# Substitutions in a minibinder against glutaredoxin

Target, glutaredoxin: MPAIDIYTQPGCPYCIRAVRLLTQKGVPFNEINAPHGTPERAESTSRSGGRTTVPQIFIDNTPIGGCDDLMALERAGRLDTLLGKD

Starting minibinder: DEEEFKEEVEAFFEYIKEELKNLSKEEAKEKLELYAKDFEEYGKYGKKLINELIEKIKKEVLG

A model of the two together, with the target as the first chain:
């Protein structure tokens, strides 16, 4: 099973949408609470190569990007393969 | 889906207002600037909505 990390912040609309999609896929994933000023937000920024915003999604340590990037993979029919479902 | 997005943004603003009320006015201004950068990711439509709500937070929290 791939390791899936998503950095989020409470109430963030795009975080809610990204988490909803991953939940609908039925795969285990690690949601990391990363509000401003925490070590987790700094970790997200470092792992993404400088993106300071959330969500930031990683599959097997590969940066996927944010919510728009995740949704684009779904629209292209590529997300299930990355999640290890087909 | 636009209505669901507006509900999510409004809920987020209530969360932000509660957080900022627990800070000094100087700390609240700094944190609001960080949130404003987050909101730039919402695109043109979201940016207009967020600018209006940021001004409301300034009045309610920082005023």
């Amino acid at each position: 099973m791939p390791a899936i990390d998503i950095y989020t912040q409470p109430g963030c609309p795009y975080c809610i949408r990204a988490v909803r999609l991953l939940t609908q896929k039925g795969v285990p994933f690690n949601e990391i609470n990363a509000p401003h000023g925490t070590p987790e937000r700094a970790e997200s920024t470092s792992r993404s190569g400088g993106r300071t915003t959330v969500p930031q999604i990683f599959i097997d340590n590969t940066p996927i990007g944010g919510c728009d990037d995740l949704m684009a993979l779904e629209r292209a029919g590529r997300l299930d393969t990355l999640l290890g479902k087909d | 889906d636009e209505e669901e997005f507006k509900e999510e943004v409004e809920a987020f603003f209530e969360y932000i207002k509660e957080e900022l009320k627990n800070l000094s006015k100087e700390e609240a201004k700094e944190k609001l600037e960080l949130y404003a950068k987050d909101f730039e990711e919402y695109g043109k439509y979201g940016k207009k909505l967020i600018n209006e709500l940021i001004e409301k937070i300034k009045k309610e929290v920082l005023g």

All structures here were modeled, so every binding effect is a prediction, not a measurement.

1. The first variant made Y15W, L34D and E41L in the starting design. Binder Y15 had grazed target Q9 and P10, L34 had rested on target H36, and E41 on target T53. The variant underperformed in silico, so the starting design stayed the parent, the best design so far. No reliable bound structure emerged to show which substitution was responsible.

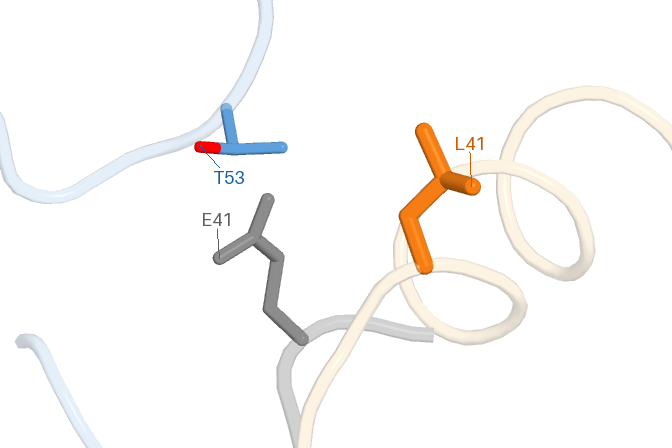
E41L beside target T53, overlaid on the parent's pose, with the old side chain gray, the new one orange and the target's residues blue. Dashes in these pictures mark polar contacts in a single prediction; only those that persist from model to model count as bonds in the text.

2. Next came E8L, A36E and G43A. In binder helix 1, E8 had touched target P13 and formed salt bridges with target R17 and R20, while A36 and G43 in helix 2 had no lasting target contact. The set was predicted to improve binding and became the parent. L8 gave up the salt bridges and lay against target P13 and I16, and the other two stayed off the interface. Elsewhere, binder K31 reached target H36, the E41 backbone hydrogen-bonded to target Y14, and K44 paired with target D68. Leucine may suit this nonpolar patch, and alanine may steady the helix, but neither was tested alone.

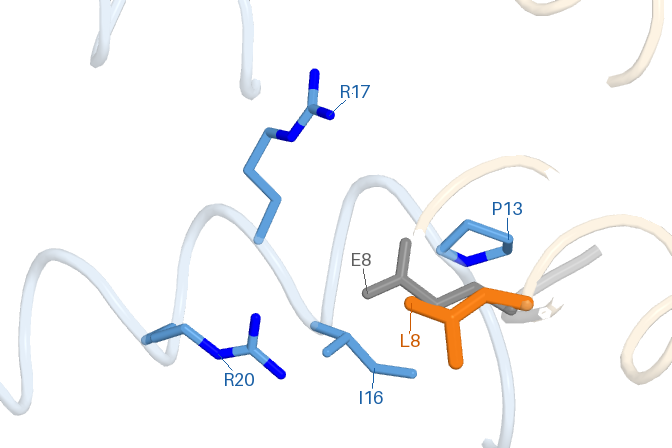
E8L with target P13, I16, R17 and R20.

3. L53G removed a helix 3 side chain that lay off the interface. It was predicted to weaken binding and was dropped. Binder Y42 left target P13 and bonded to the backbone of target V54, while K31 lost target H36 and E41 lost its bond to target Y14. Glycine probably loosened the fold supporting these residues.

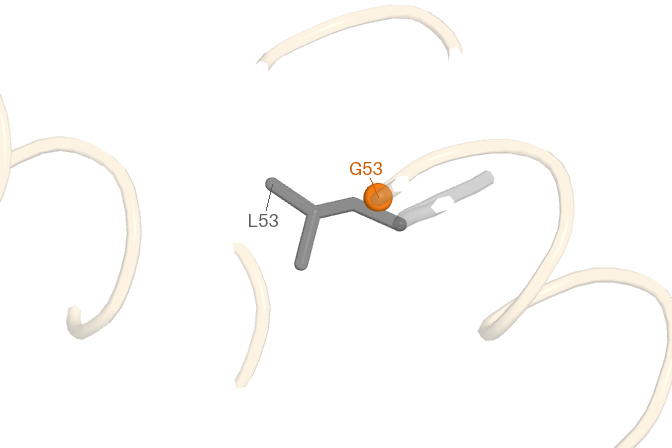
L53G, with no target residue near enough to draw.

4. F5I, L34S and K44W were combined. Binder F5 had covered target P13, Y14 and R17, L34 had touched target H36, and K44 had met target Y14 and D68. This variant underperformed the parent by a wide margin in silico and could not be placed with confidence. Smaller side chains at 5 and 34, or the lost charge at 44, could have contributed.

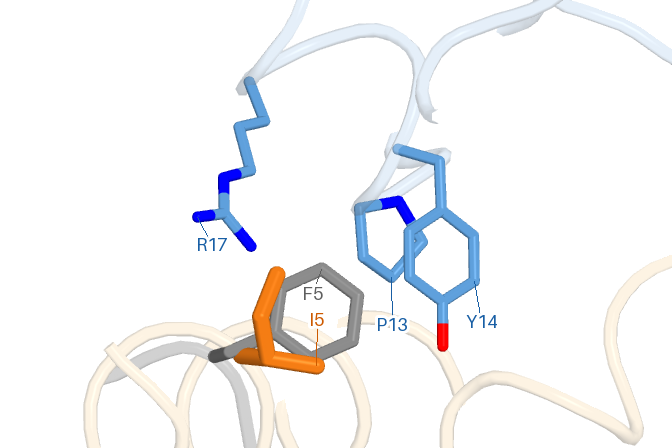
F5I with target P13, Y14 and R17.

5. This variant carried E19K, Y35F and Y45M. Binder E19 had no steady partner on the target, Y35 had hydrogen-bonded to target Q9 and touched H36, and Y45 had bonded to target R17 and touched Y14. Binding was predicted to be severely impaired, and the parent was kept. The bound arrangement was uncertain, though removing both tyrosines' hydrogen-bonding hydroxyls was a plausible cost.

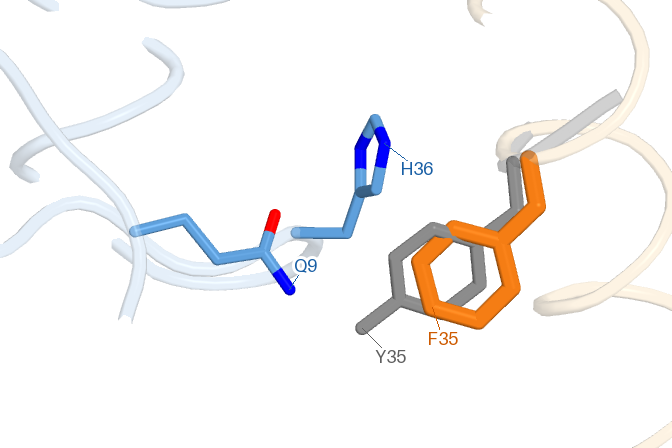
Y35F on the parent's pose, near target Q9 and H36.

6. V9I added one carbon to a helix 1 side chain that lay against target P13. It was predicted to strengthen binding greatly and was carried forward. I9 kept that contact, and binder Y42 gained a hydrogen bond to the backbone of target Y14, although E4 lost its salt bridge to target R20. Isoleucine probably filled the space beside the proline more snugly while keeping valine's branched shape.

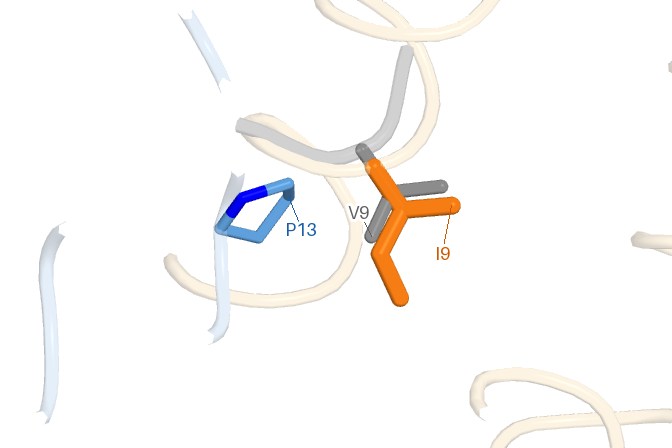
V9I beside target P13.

7. E4D, L34E and D38Y followed. Binder E4 had only brushed target R20, and L34 had held target H36 through packing and a backbone hydrogen bond. Binder D38 had hydrogen-bonded to that histidine, paired with target R41 and touched target T53. The variant fell far short of the parent in silico, with no dependable pose. Tyrosine could not have kept aspartate's salt bridge, which was one possible cause.

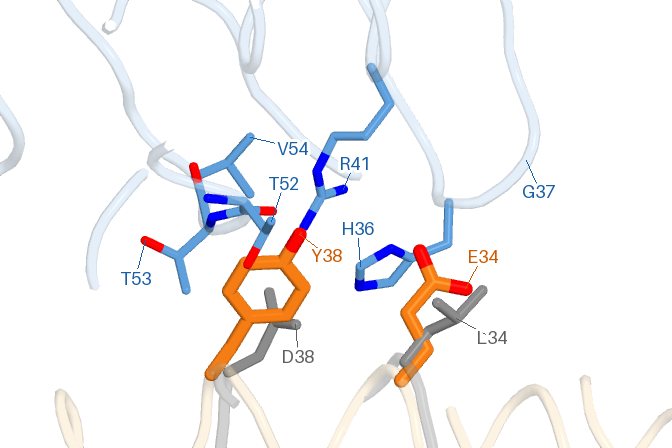
D38Y and L34E on the parent's pose, near target H36, R41 and T53.

8. F12Y, E41N and Y45E were made together. Binder F12 had spanned target Q9, G11, C12 and P13, while E41 and Y45 had both met target Y14, with Y45 also bonding to target R17. Much weaker binding was predicted, so none was retained. Y12 lost target Q9, N41 touched target T53, and E45 paired with target R51. Binder Y42 shifted toward target T53 and V54, and K44 lost target D68, suggesting a disturbed grip around target P13 and Y14.

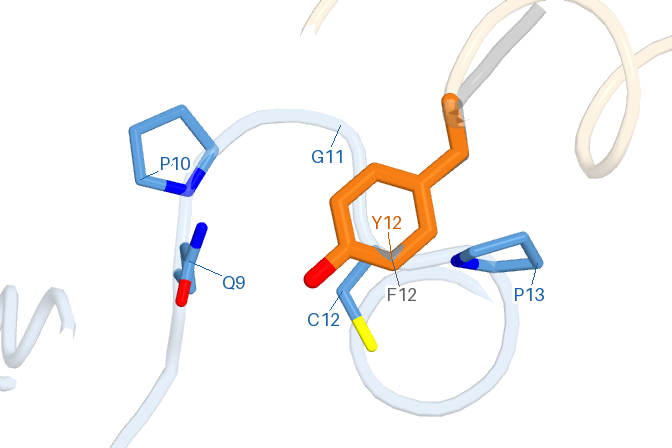
F12Y with target Q9 through P13.

9. F12I alone replaced the ring that had lain across target Q9, G11, C12 and P13. The substitution was predicted to impair binding sharply and was discarded. No trustworthy complex resulted. A short, branched side chain probably could not cover this stretch as the flat phenyl ring had.

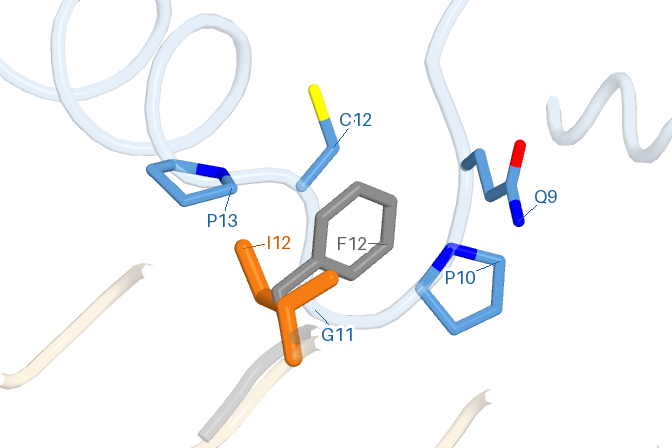
F12I on the parent's pose, beside target Q9 through P13.

10. D1S, E18N and G63S changed the binder's two ends and a helix 1 position, none in steady contact with the target. The variant outperformed the parent in silico and replaced it. The new residues also stayed clear of the target, while binder Y15 settled against target P10. The contacts offered little further explanation, and no single substitution could be credited.

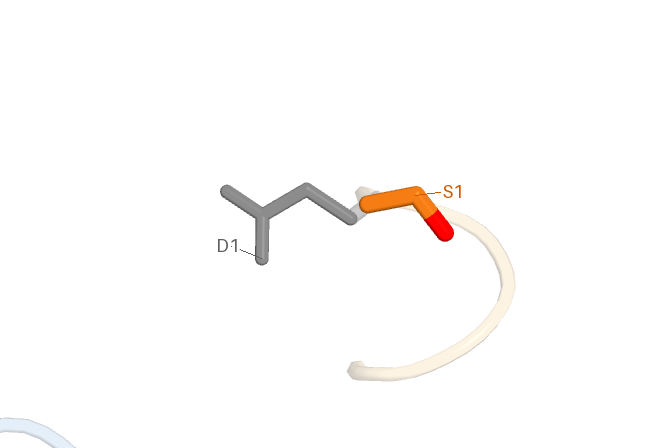
D1S, with no target residue within drawing range.

11. I9L, F12L and Y42M altered three binder residues that had surrounded target P13, with Y42 also touching target Y14 and bonding to its backbone. The prediction was a large loss of binding, and the parent stood. The model settled on no clear pose. All three replacements were hydrophobic, which suggested that this site needed particular shapes, and perhaps the tyrosine's hydrogen bond.

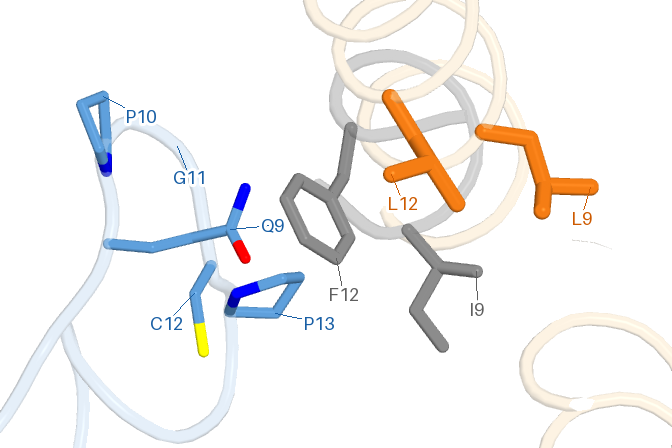
F12L and I9L on the parent's pose, with target Q9 through P13.

12. F12I returned alongside K37S and Y42I. Binder F12 and Y42 had shared target P13, and K37 had skimmed target T52 and T53. The combination underperformed heavily in silico and was set aside. Its placement was unresolved, and since F12I alone had been so costly, it revealed little about the other two substitutions.

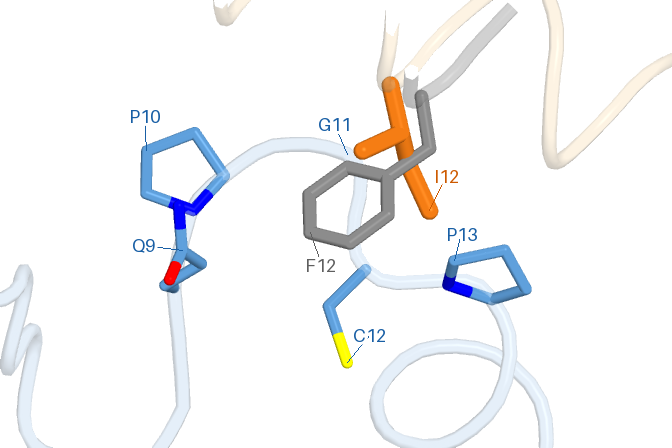
F12I superimposed on the parent's pose, near target Q9 through P13.

13. F12Y was joined by Y45V and I54V. Binder F12 had contacted target Q9 and G11 through P13, Y45 had engaged target Y14 and R17, and I54 lay off the interface. Binding was predicted to weaken markedly, leaving the parent in place. Y12 again lost target Q9, neither valine held the target, and binder E41 let go of target Y14. The added hydroxyl may have fitted poorly, but both F12Y variants also removed Y45, so the effects could not be separated.

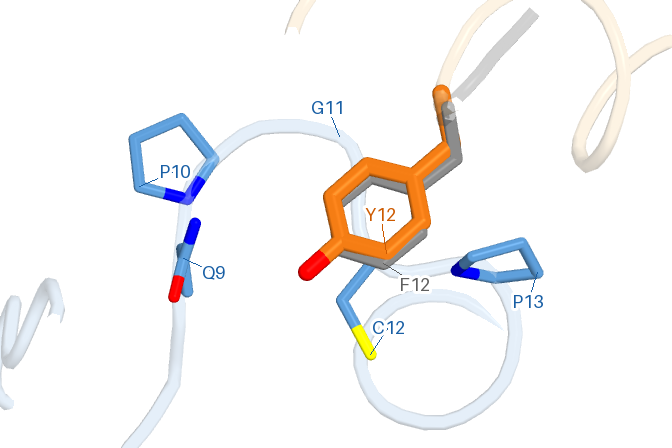
F12Y beside target Q9, P10, G11, C12 and P13.

14. L34Y, K37R and D38V all fell in helix 2. Binder L34 and D38 had held target H36, D38 had also met target R41 and T53, and K37 had lightly touched target T52 and T53. The trio was predicted to impair binding strongly and was not kept. No convincing pose was found. Valine could supply neither of aspartate's polar bonds, and tyrosine may have crowded the histidine.

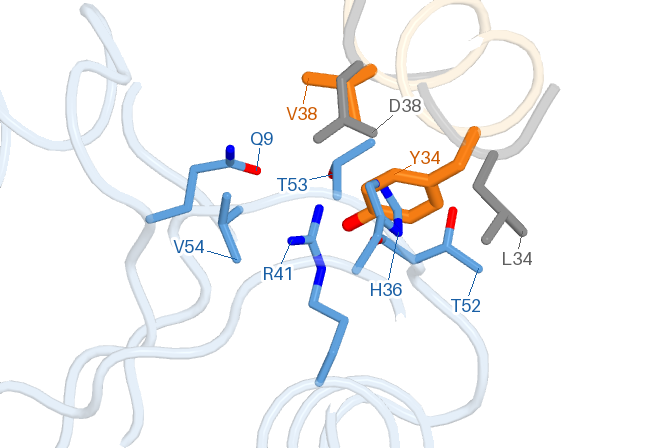
D38V and L34Y on the parent's pose, near target Q9, H36, R41 and T53.

15. Another variant combined I9W, Y35Q and Y45F. Binder I9 had touched target P13, Y35 had met target Q9 and H36, and Y45 target Y14 and R17. In silico it greatly underperformed the parent, which was retained. W9 reached target P13 and Y14, Q35 kept the hydrogen bond to target Q9 but lost the packing, and F45 only grazed target Y14. Binder Y42 left target P13, perhaps displaced by the bulky tryptophan.

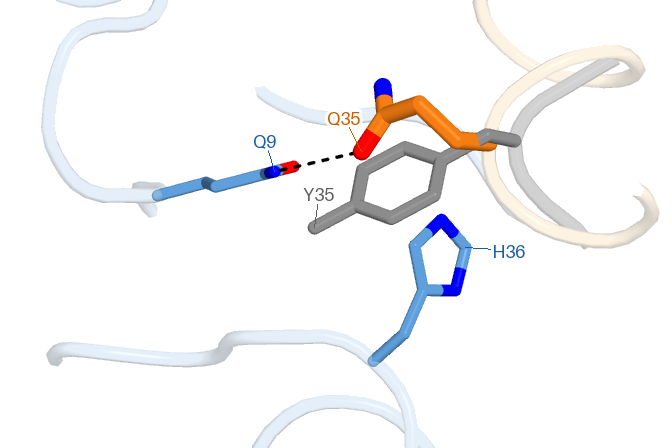
Y35Q with target Q9 and H36.

16. K31L came with E52K and L62I. Binder K31 had lain along target H36 and hydrogen-bonded to its backbone, whereas the two helix 3 residues had no lasting target contact. Predicted binding weakened substantially, and the variant was dropped. L31 still touched target H36 but lacked the hydrogen bond, and binder Y15 lost target P10. These modest changes did not fully explain so large an effect.

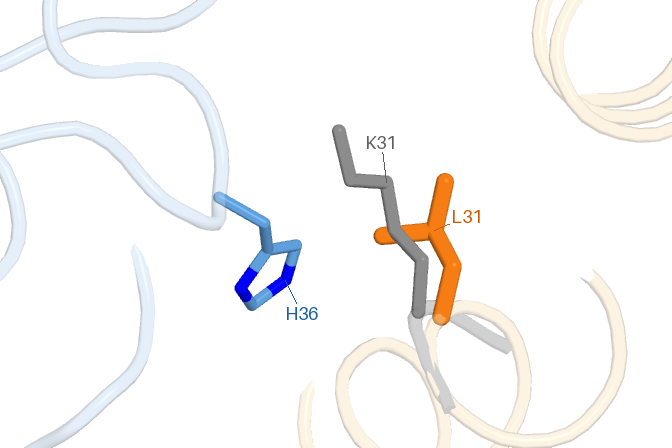
K31L beside target H36.

17. F5H, Y35F and K44N were tried together. Binder F5 had covered target P13, Y14 and R17, Y35 had bonded to target Q9 and touched H36, and K44 had paired with target D68. The set was predicted to impair binding greatly and was not adopted. With no reliable complex, the cause was open, though a more polar ring, a missing hydroxyl and a missing charge were all candidates.

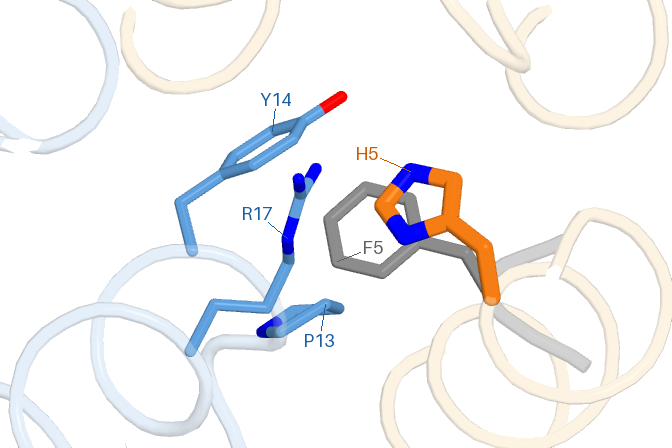
F5H with target P13, Y14 and R17.

The best design was variant 10, which carried D1S, E8L, V9I, E18N, A36E, G43A and G63S and far outperformed the starting design in silico.

Final sequence: SEEEFKELIEAFFEYIKNELKNLSKEEAKEKLELYEKDFEEYAKYGKKLINELIEKIKKEVLS

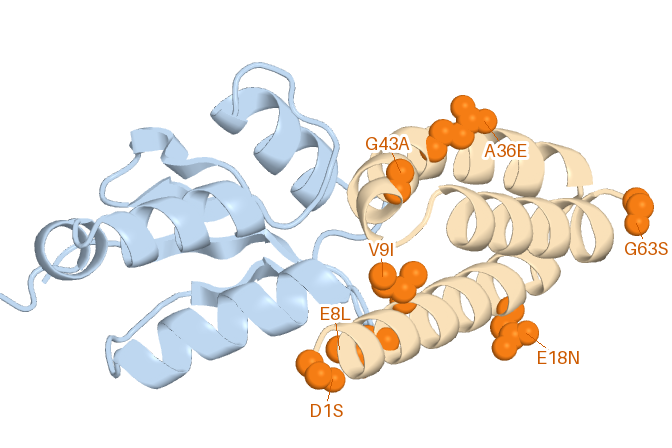
The final complex, with the target pale blue, the binder pale orange and side chains that differ from the start as orange spheres.

The predictions favored a close-fitting nonpolar cradle around target P13, built from binder F5, L8, I9, F12 and Y42, with Y15 on neighboring target P10. Single substitutions gave the clearest evidence: isoleucine over valine at 9, and phenylalanine over isoleucine at 12.

Along helix 2, they favored residues that combined packing with polar bonds, although this evidence came from grouped substitutions. Binder K31, L34, Y35 and D38 enclosed target H36, with Y35 bonding to target Q9 and acidic D38 pairing with target R41. Binder E41, Y42 and Y45 gathered around target Y14, Y45 bonded to target R17, and basic K44 met target D68.

The modeled outcomes argued against trading the interface's aromatic rings for aliphatic side chains, stripping helix 2 of its bonding groups, or putting glycine at position 53 in helix 3. Salt bridges from helix 1 to target R17 and R20 appeared dispensable, as variants that lost them while adding nonpolar bulk beside target P13 were predicted to bind better.